Engineer: The target is the nicotinamide-nucleotide amidohydrolase PncC from Cloacibacillus, or possibly one domain of it: MTGKLDVLAAGVIKNFRDRGLSLSLAESCTGGMISAALTGIPGASDIFWGSAVTYINSAKENILGVSPSTLEKHGAVSEECAREMAEGSRRIYGADIAMSVTGIAGPGGGSDEKPVGTVWFGFSSEKGTEAFCCRFDGGRDDIRRRTTERVLSCLIEKCAAAEGRGGVLK

The starting nanobody, numbered sequentially along its chain, is: QVQLVESGGGLVQPGGSLRLSCAASRSLSDFRHMGWYRQAPGKERESVASHWSGHGSFYADSVKGRFTISRDNAKNTVYLQMNSLKPEDTAVYYCTTRLLDSLTLSWGQGTQVTVSS

Computed backbone of the complex, before any changes:
Amino acid sequence: MTGKLDVLAAGVIKNFRDRGLSLSLAESCTGGMISAALTGIPGASDIFWGSAVTYINSAKENILGVSPSTLEKHGAVSEECAREMAEGSRRIYGADIAMSVTGIAGPGGGSDEKPVGTVWFGFSSEKGTEAFCCRFDGGRDDIRRRTTERVLSCLIEKCAAAEGRGGVLK
Amino acid sequence: QVQLVESGGGLVQPGGSLRLSCAASRSLSDFRHMGWYRQAPGKERESVASHWSGHGSFYADSVKGRFTISRDNAKNTVYLQMNSLKPEDTAVYYCTTRLLDSLTLSWGQGTQVTVSS
């Protein structure tokens, strides 16, 4: 792992451990990169329960319980799918917090509405589920790496905000 | 709300044992997480032992094999058995819990453990 990913992953593990919170993931376009970043840090098992890499639509449905109608109506790269992937991961692993990613890493698969680099993120906790979208530049490896960095950064920020200390947003 | 009262701290010689107790104001079945944290002078607070409903118990590497978290549901009490104590175990020990529907730990007042000859 690169030095930046190691720093971010270590920060996630420390912040979750300090707050008695647990984590699970749902990955698609990243293929397990986020999970690998976390598990590369000693002590990850203290807070990281696991991840589902649901690459094709049937895996999202069968493993994470993403609704067939969501996949039909909105596609896999959508707010609705990202929300359901995060909720599914949280339920299956019994984690306090789950995050999901689903996106178009390229070089193909984009459209005018969802160009290459479009990635939806889901975030689920006992308080509910949120989602947001990023559009990343670069090639397939850049998009997957930036998605990984964004998840780890988001987990650090959300964990700090949950404690009521006020996260720093840029 | 949750009230937590720790007891059982004190002065002990290296190699000795102590058992810390934490009486909770609610049924232990209401908690997702129950834990012990410690803070030594000049250091950050750290997790020592934790128990997660449905997932089991976890320990810091520095205390594995020496410390055991346990509970008595009838008494709403969480314990930390500390064996083979070392001077570096000297700290204020805090009991913590987190309700099933909360993302924030509740903390006891702490109990001092001092390991010195």

Analyst: Every structure and outcome here comes from computational prediction, with no measured affinity behind it.

Engineer: The first mutant has tyrosine in place of Leu103 and histidine in place of Thr104, both in the binder's CDR3. What do the original residues touch?

Analyst: Leu103 rests against the target's Leu21, while Thr104 only grazes its Ala162. The mutant ranks far worse than the start, and no reliable binding pose emerges. A bulky ring may disrupt the leucine-to-leucine fit, but either mutation could be responsible.

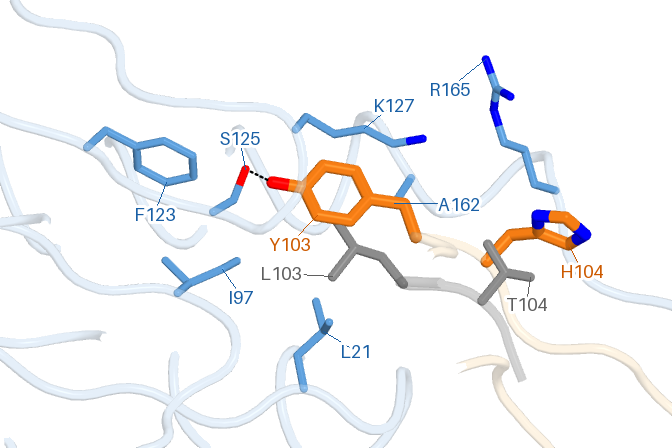
Tyrosine in place of Leu103 and histidine in place of Thr104 near the target's Leu21 and Ala162, with old side chains gray, new ones orange and target residues blue. The close-ups each come from a single predicted structure, whose polar contacts are dashed; a bond that most other predictions lack is treated as absent in the text.

Engineer: What about asparagine in place of His33, in CDR1?

Analyst: His33 lies against the target's Gly20. The mutation is predicted to be very damaging, leaving the complex uncertain. Glycine has no side chain, so a flat ring can lie close to its backbone, and the smaller asparagine probably covers it less well.

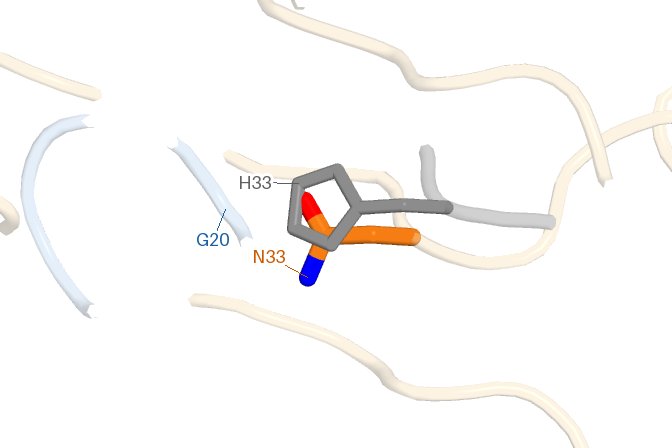
Asparagine in place of His33, with the target's Gly20.

Engineer: And isoleucine in place of Trp52, in CDR2?

Analyst: Trp52 spans the target's Gly20, Leu21, Ser22 and Trp49. This mutant ranks far worse and has no dependable pose. Isoleucine is hydrophobic too, but it likely cannot reach across the patch as the broad indole ring does.

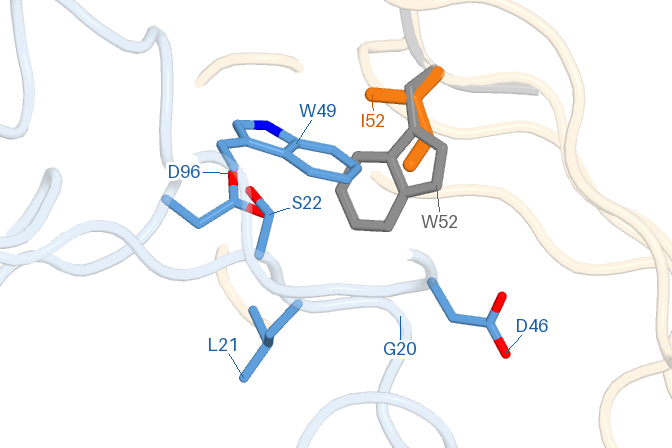
Isoleucine in place of Trp52, laid onto the earlier pose, with the target's Gly20, Leu21, Ser22 and Trp49.

Engineer: How does lysine in place of Arg32, in CDR1, fare?

Analyst: Arg32 only brushes the target's Asp96. Lysine ranks better, and this mutant becomes the running best. Lys32 lies against Asp96, forms a salt bridge with it and hydrogen-bonds to the backbone of the target's Gly94. The charge is unchanged, so the gain plausibly comes from a compact amino group fitting where arginine's wider tip does not.

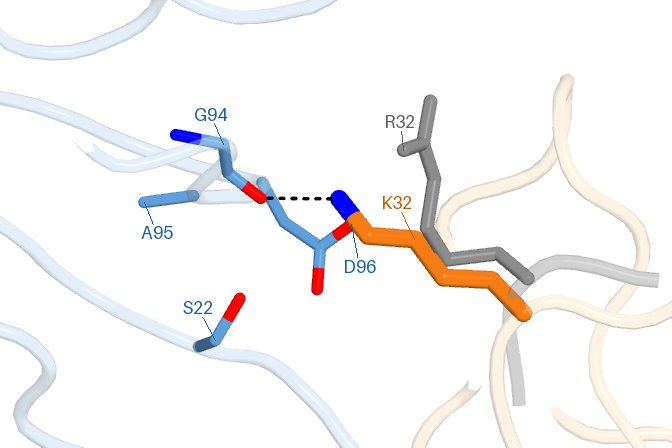
Lysine in place of Arg32, with the target's Gly94, Ala95 and Asp96.

Engineer: With Lys32 carried forward, what does glutamate in place of Leu105 do?

Analyst: This CDR3 leucine leans on the target's Arg19. Glutamate is predicted to be severely damaging, and the binder can no longer be placed with confidence. An acid looks like a natural partner for arginine, but leucine may be using the nonpolar stem of that side chain, where a charge would be costly to bury.

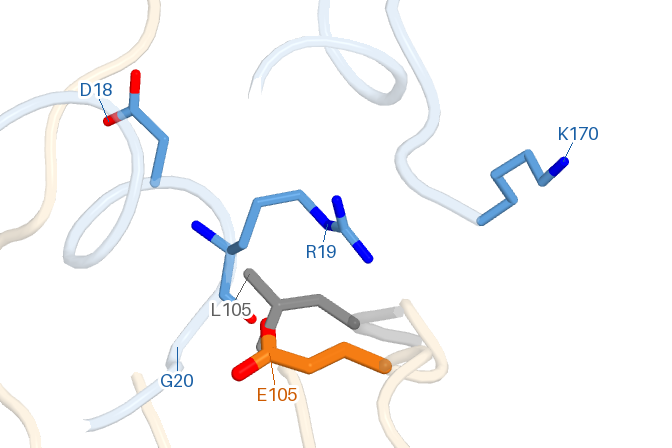
Glutamate in place of Leu105, with the target's Asp18, Arg19 and Gly20.

Engineer: Suppose CDR3 takes asparagine in place of Asp101 and methionine in place of Leu103.

Analyst: Asp101 skims the target's Glu126, and in the running best Leu103 meets the target's Leu21, Glu126, Lys127 and Ala162. The pair is predicted to be tolerated, ranking about the same, and is not kept. Asn101 still skims Glu126, while Met103 holds on to Leu21 and reaches the target's Ile97 instead of the others. A flexible hydrophobic chain seems an adequate substitute, though the two effects could offset each other.

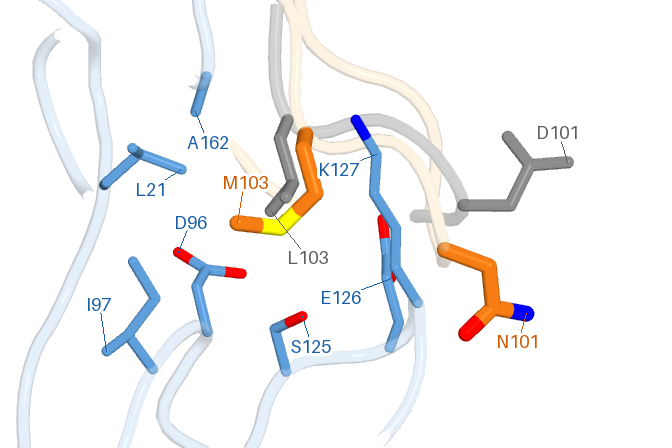
Asparagine in place of Asp101 and methionine in place of Leu103, with the target's Leu21, Ile97 and Glu126.

Engineer: What about glutamine in place of Leu100, together with isoleucine in place of Leu103?

Analyst: Leu100, also in CDR3, has only a marginal contact with the target's Glu126, and Leu103 has the contacts just described. The mutant ranks far worse. Gln100 makes no lasting contact, and Ile103 retains only Leu21. Isoleucine's branch near the backbone may fit poorly, but Met103 also gives up contacts, and the glutamine could equally be the cause.

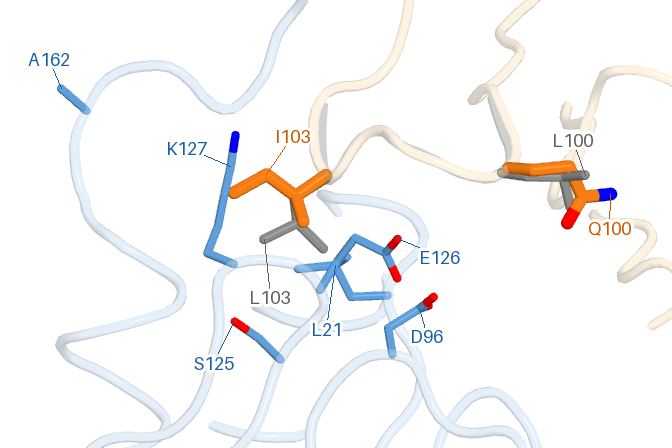
Glutamine in place of Leu100 and isoleucine in place of Leu103, with the target's Leu21, Glu126, Lys127 and Ala162.

Engineer: Next is aspartate in place of Lys32, with leucine in place of Arg98.

Analyst: Both original residues form salt bridges with the target's Asp96. Lys32 also bonds to the Gly94 backbone, while Arg98, in CDR3, hydrogen-bonds to the target's Gly20 backbone and lies against Leu21. The predicted damage is large, with no trustworthy pose. Asp96 loses both positive partners and may face a repelling acid, a likely explanation that does not separate the two mutations.

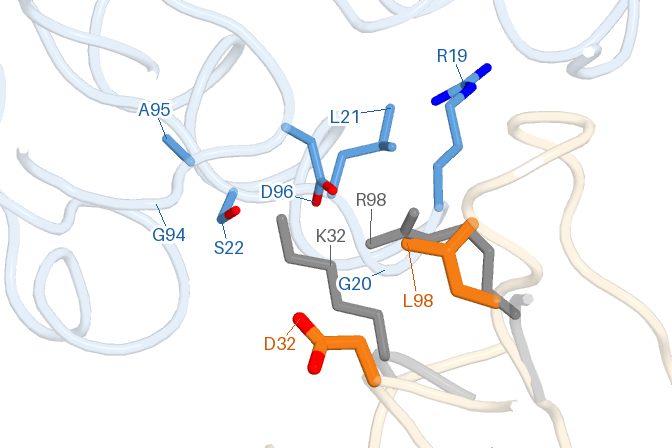
Aspartate in place of Lys32 and leucine in place of Arg98, laid onto the earlier pose, with the target's Gly20, Leu21, Gly94 and Asp96.

Engineer: And aspartate in place of Thr104?

Analyst: In the running best, Thr104 hydrogen-bonds to the backbone of the target's Glu163. Aspartate is predicted to be tolerated, with essentially no change in rank, so threonine stays. Asp104 forms a salt bridge with the target's Arg19 instead, apparently trading one polar contact for another of similar worth.

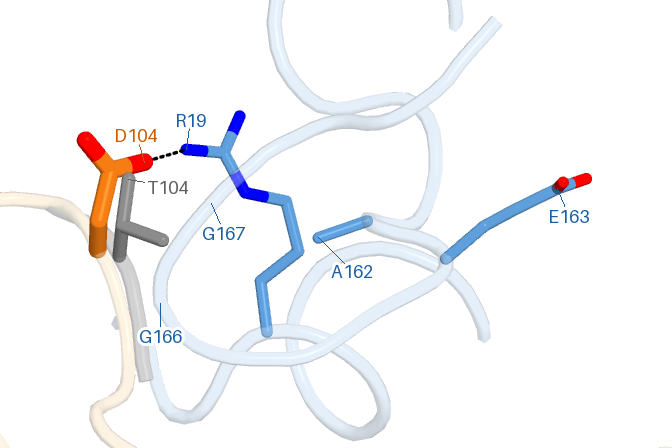
Aspartate in place of Thr104, with the target's Arg19 and Glu163.

Engineer: What happens with tyrosine in place of both His55 and Asp101?

Analyst: His55, in CDR2, sits against the target's Trp49, and Asp101 has its faint contact with Glu126. This mutant ranks far worse, without a credible pose. Tyrosine may be too long for the space beside Trp49, or it may disturb CDR3 at position 101; the pair cannot tell us which.

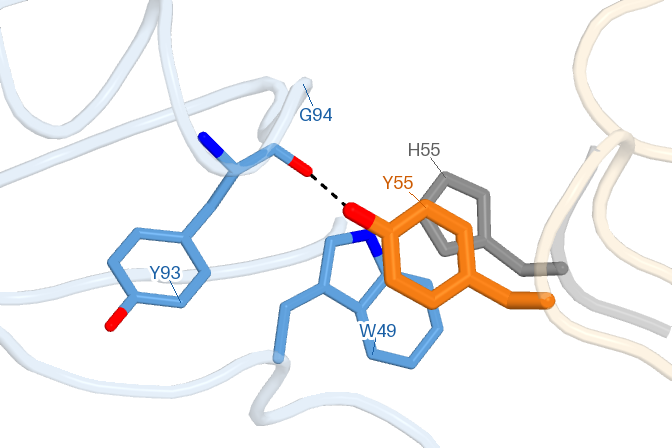
Tyrosine in place of His55, with the target's Trp49, Tyr93 and Gly94.

Engineer: How about leucine in place of Trp52?

Analyst: Trp52 still covers the target's surface from Gly20 through Ser22, along with Trp49. Leucine is predicted to be highly damaging, and the pose again becomes uncertain. Since both aliphatic replacements fare badly, the ring's size and flatness probably matter beyond simple hydrophobicity.

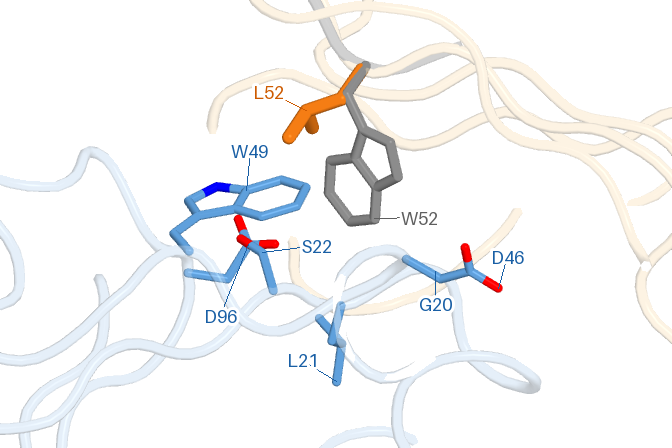
Leucine in place of Trp52, laid onto the earlier pose, with the target's Gly20, Leu21, Ser22 and Trp49.

Engineer: And leucine in place of Asp101, on its own?

Analyst: Asp101 is only at the fringe of the target's Glu126. The mutant ranks worse. Leu101 is just as peripheral, but the binder's neighboring Ser102 loses its backbone hydrogen bond to Glu126. Given that the mutant with Asn101 is tolerated, a small polar residue may help hold this loop's shape.

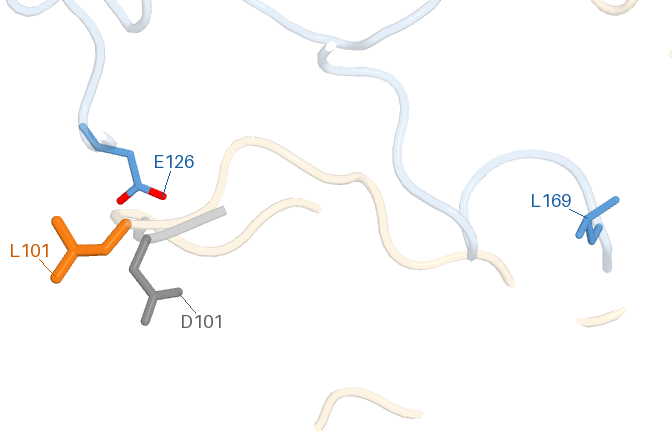
Leucine in place of Asp101, with the target's Glu126 and Leu169.

Engineer: What about threonine in place of Ser102?

Analyst: Ser102 makes that hydrogen bond to the target's Glu126 through its backbone. Threonine is predicted to be damaging. The bond disappears and only a glancing contact remains, perhaps because the extra methyl group shifts the loop.

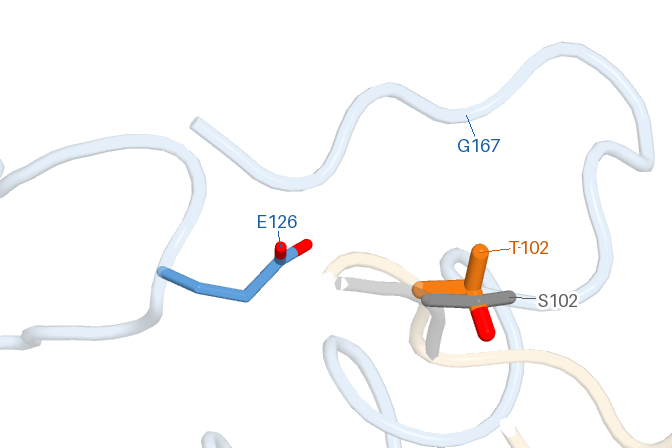
Threonine in place of Ser102, with the target's Glu126 and Gly167.

Engineer: In CDR2, what does arginine in place of Phe58 do?

Analyst: Phe58 rests on the target's Ser45, Asp46 and Trp49. Arginine is predicted to be advantageous, giving a new running best. Arg58 keeps contact with Asp46 and Trp49 and hydrogen-bonds to the Ser45 backbone. It likely suits this spot because it can lie along a ring while donating hydrogen bonds. Elsewhere, the binder's His55 gains a bond to the target's Tyr93 backbone, while Lys32 sits less snugly on Asp96, and Ser102 and Leu103 lose their contacts with Glu126.

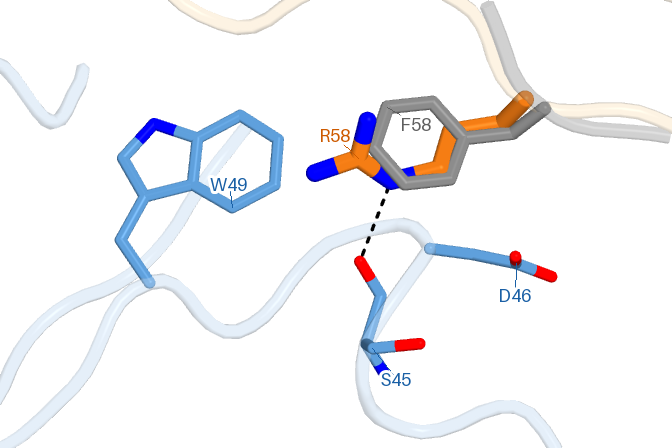
Arginine in place of Phe58, with the target's Ser45, Asp46 and Trp49.

Engineer: Keeping Lys32 and Arg58, how does aspartate in place of Leu105 fare?

Analyst: Leu105 still leans on the target's Arg19. The mutant ranks far worse, and no convincing complex is predicted. Both acids fare alike, which supports the idea that this position needs a nonpolar contact.

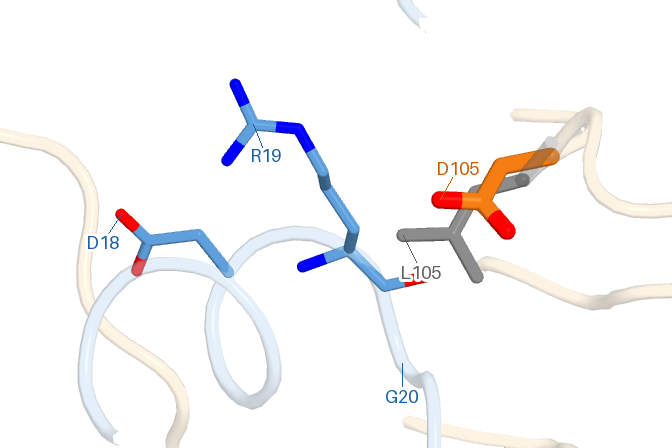
Aspartate in place of Leu105, laid onto the earlier pose, with the target's Asp18, Arg19 and Gly20.

Engineer: What about glycine in place of Leu99 and tyrosine in place of Leu100?

Analyst: In CDR3, Leu99 has no consistent contact with the target, and Leu100 just grazes Glu126. The pair ranks better and becomes the running best. Neither new residue adds a contact, but Lys32 settles back against Asp96 and Leu103 against Glu126, while His55 loses its bond to Tyr93. Direct contacts do not explain the gain; a change in loop shape might, and neither mutation can be credited alone.

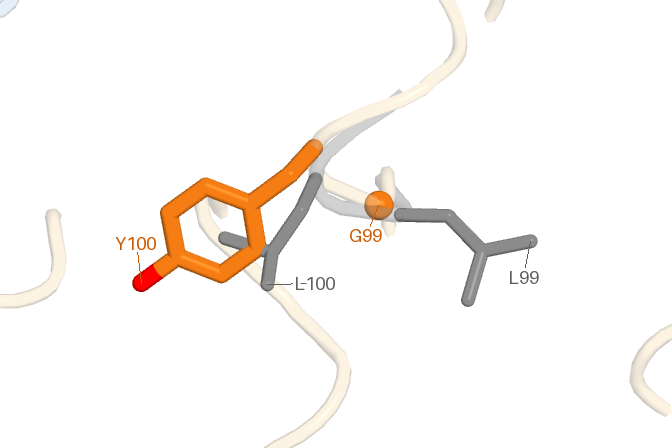
Glycine in place of Leu99 and tyrosine in place of Leu100, with no target residue close enough to be drawn.

Engineer: Which design is best overall?

Analyst: That last mutant, carrying Lys32, Arg58, Gly99 and Tyr100. It ranks far better than the start, with a confidently predicted interface: QVQLVESGGGLVQPGGSLRLSCAASRSLSDFKHMGWYRQAPGKERESVASHWSGHGSRYADSVKGRFTISRDNAKNTVYLQMNSLKPEDTAVYYCTTRGYDSLTLSWGQGTQVTVSS

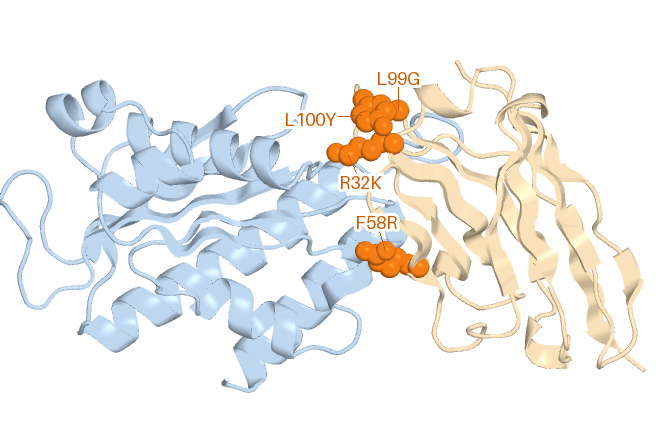
The final complex, with the target pale blue, the binder pale orange and side chains that differ from the start as orange spheres.

Engineer: So what does this target want from a binder?

Analyst: The predictions favor close coverage of the target's stretch from Arg19 to Ser22, using rings at binder positions 33 and 52, leucine at 105, and leucine or perhaps methionine at 103. They favor positive partners for the target's Asp96, here Lys32 and Arg98, and arginine at 58 beside the target's Ser45 and Trp49, which His55 also touches.

The binder's framework contributes too, although no mutant tests it. Tyr37 bonds to the backbone of the target's Arg17 and Gly20, Glu44 pairs with Lys14, Ser47 meets Arg17, and Trp107 lies against Arg165 and Gly166.

The predictions argue against aliphatic replacements for Trp52, asparagine at 33, acids at 105, leucine at 101, threonine at 102 and stripping Asp96 of its positive partners. A new salt bridge alone need not help, as Asp104 shows, while CDR3 residues that scarcely reach the target can still change the ranking.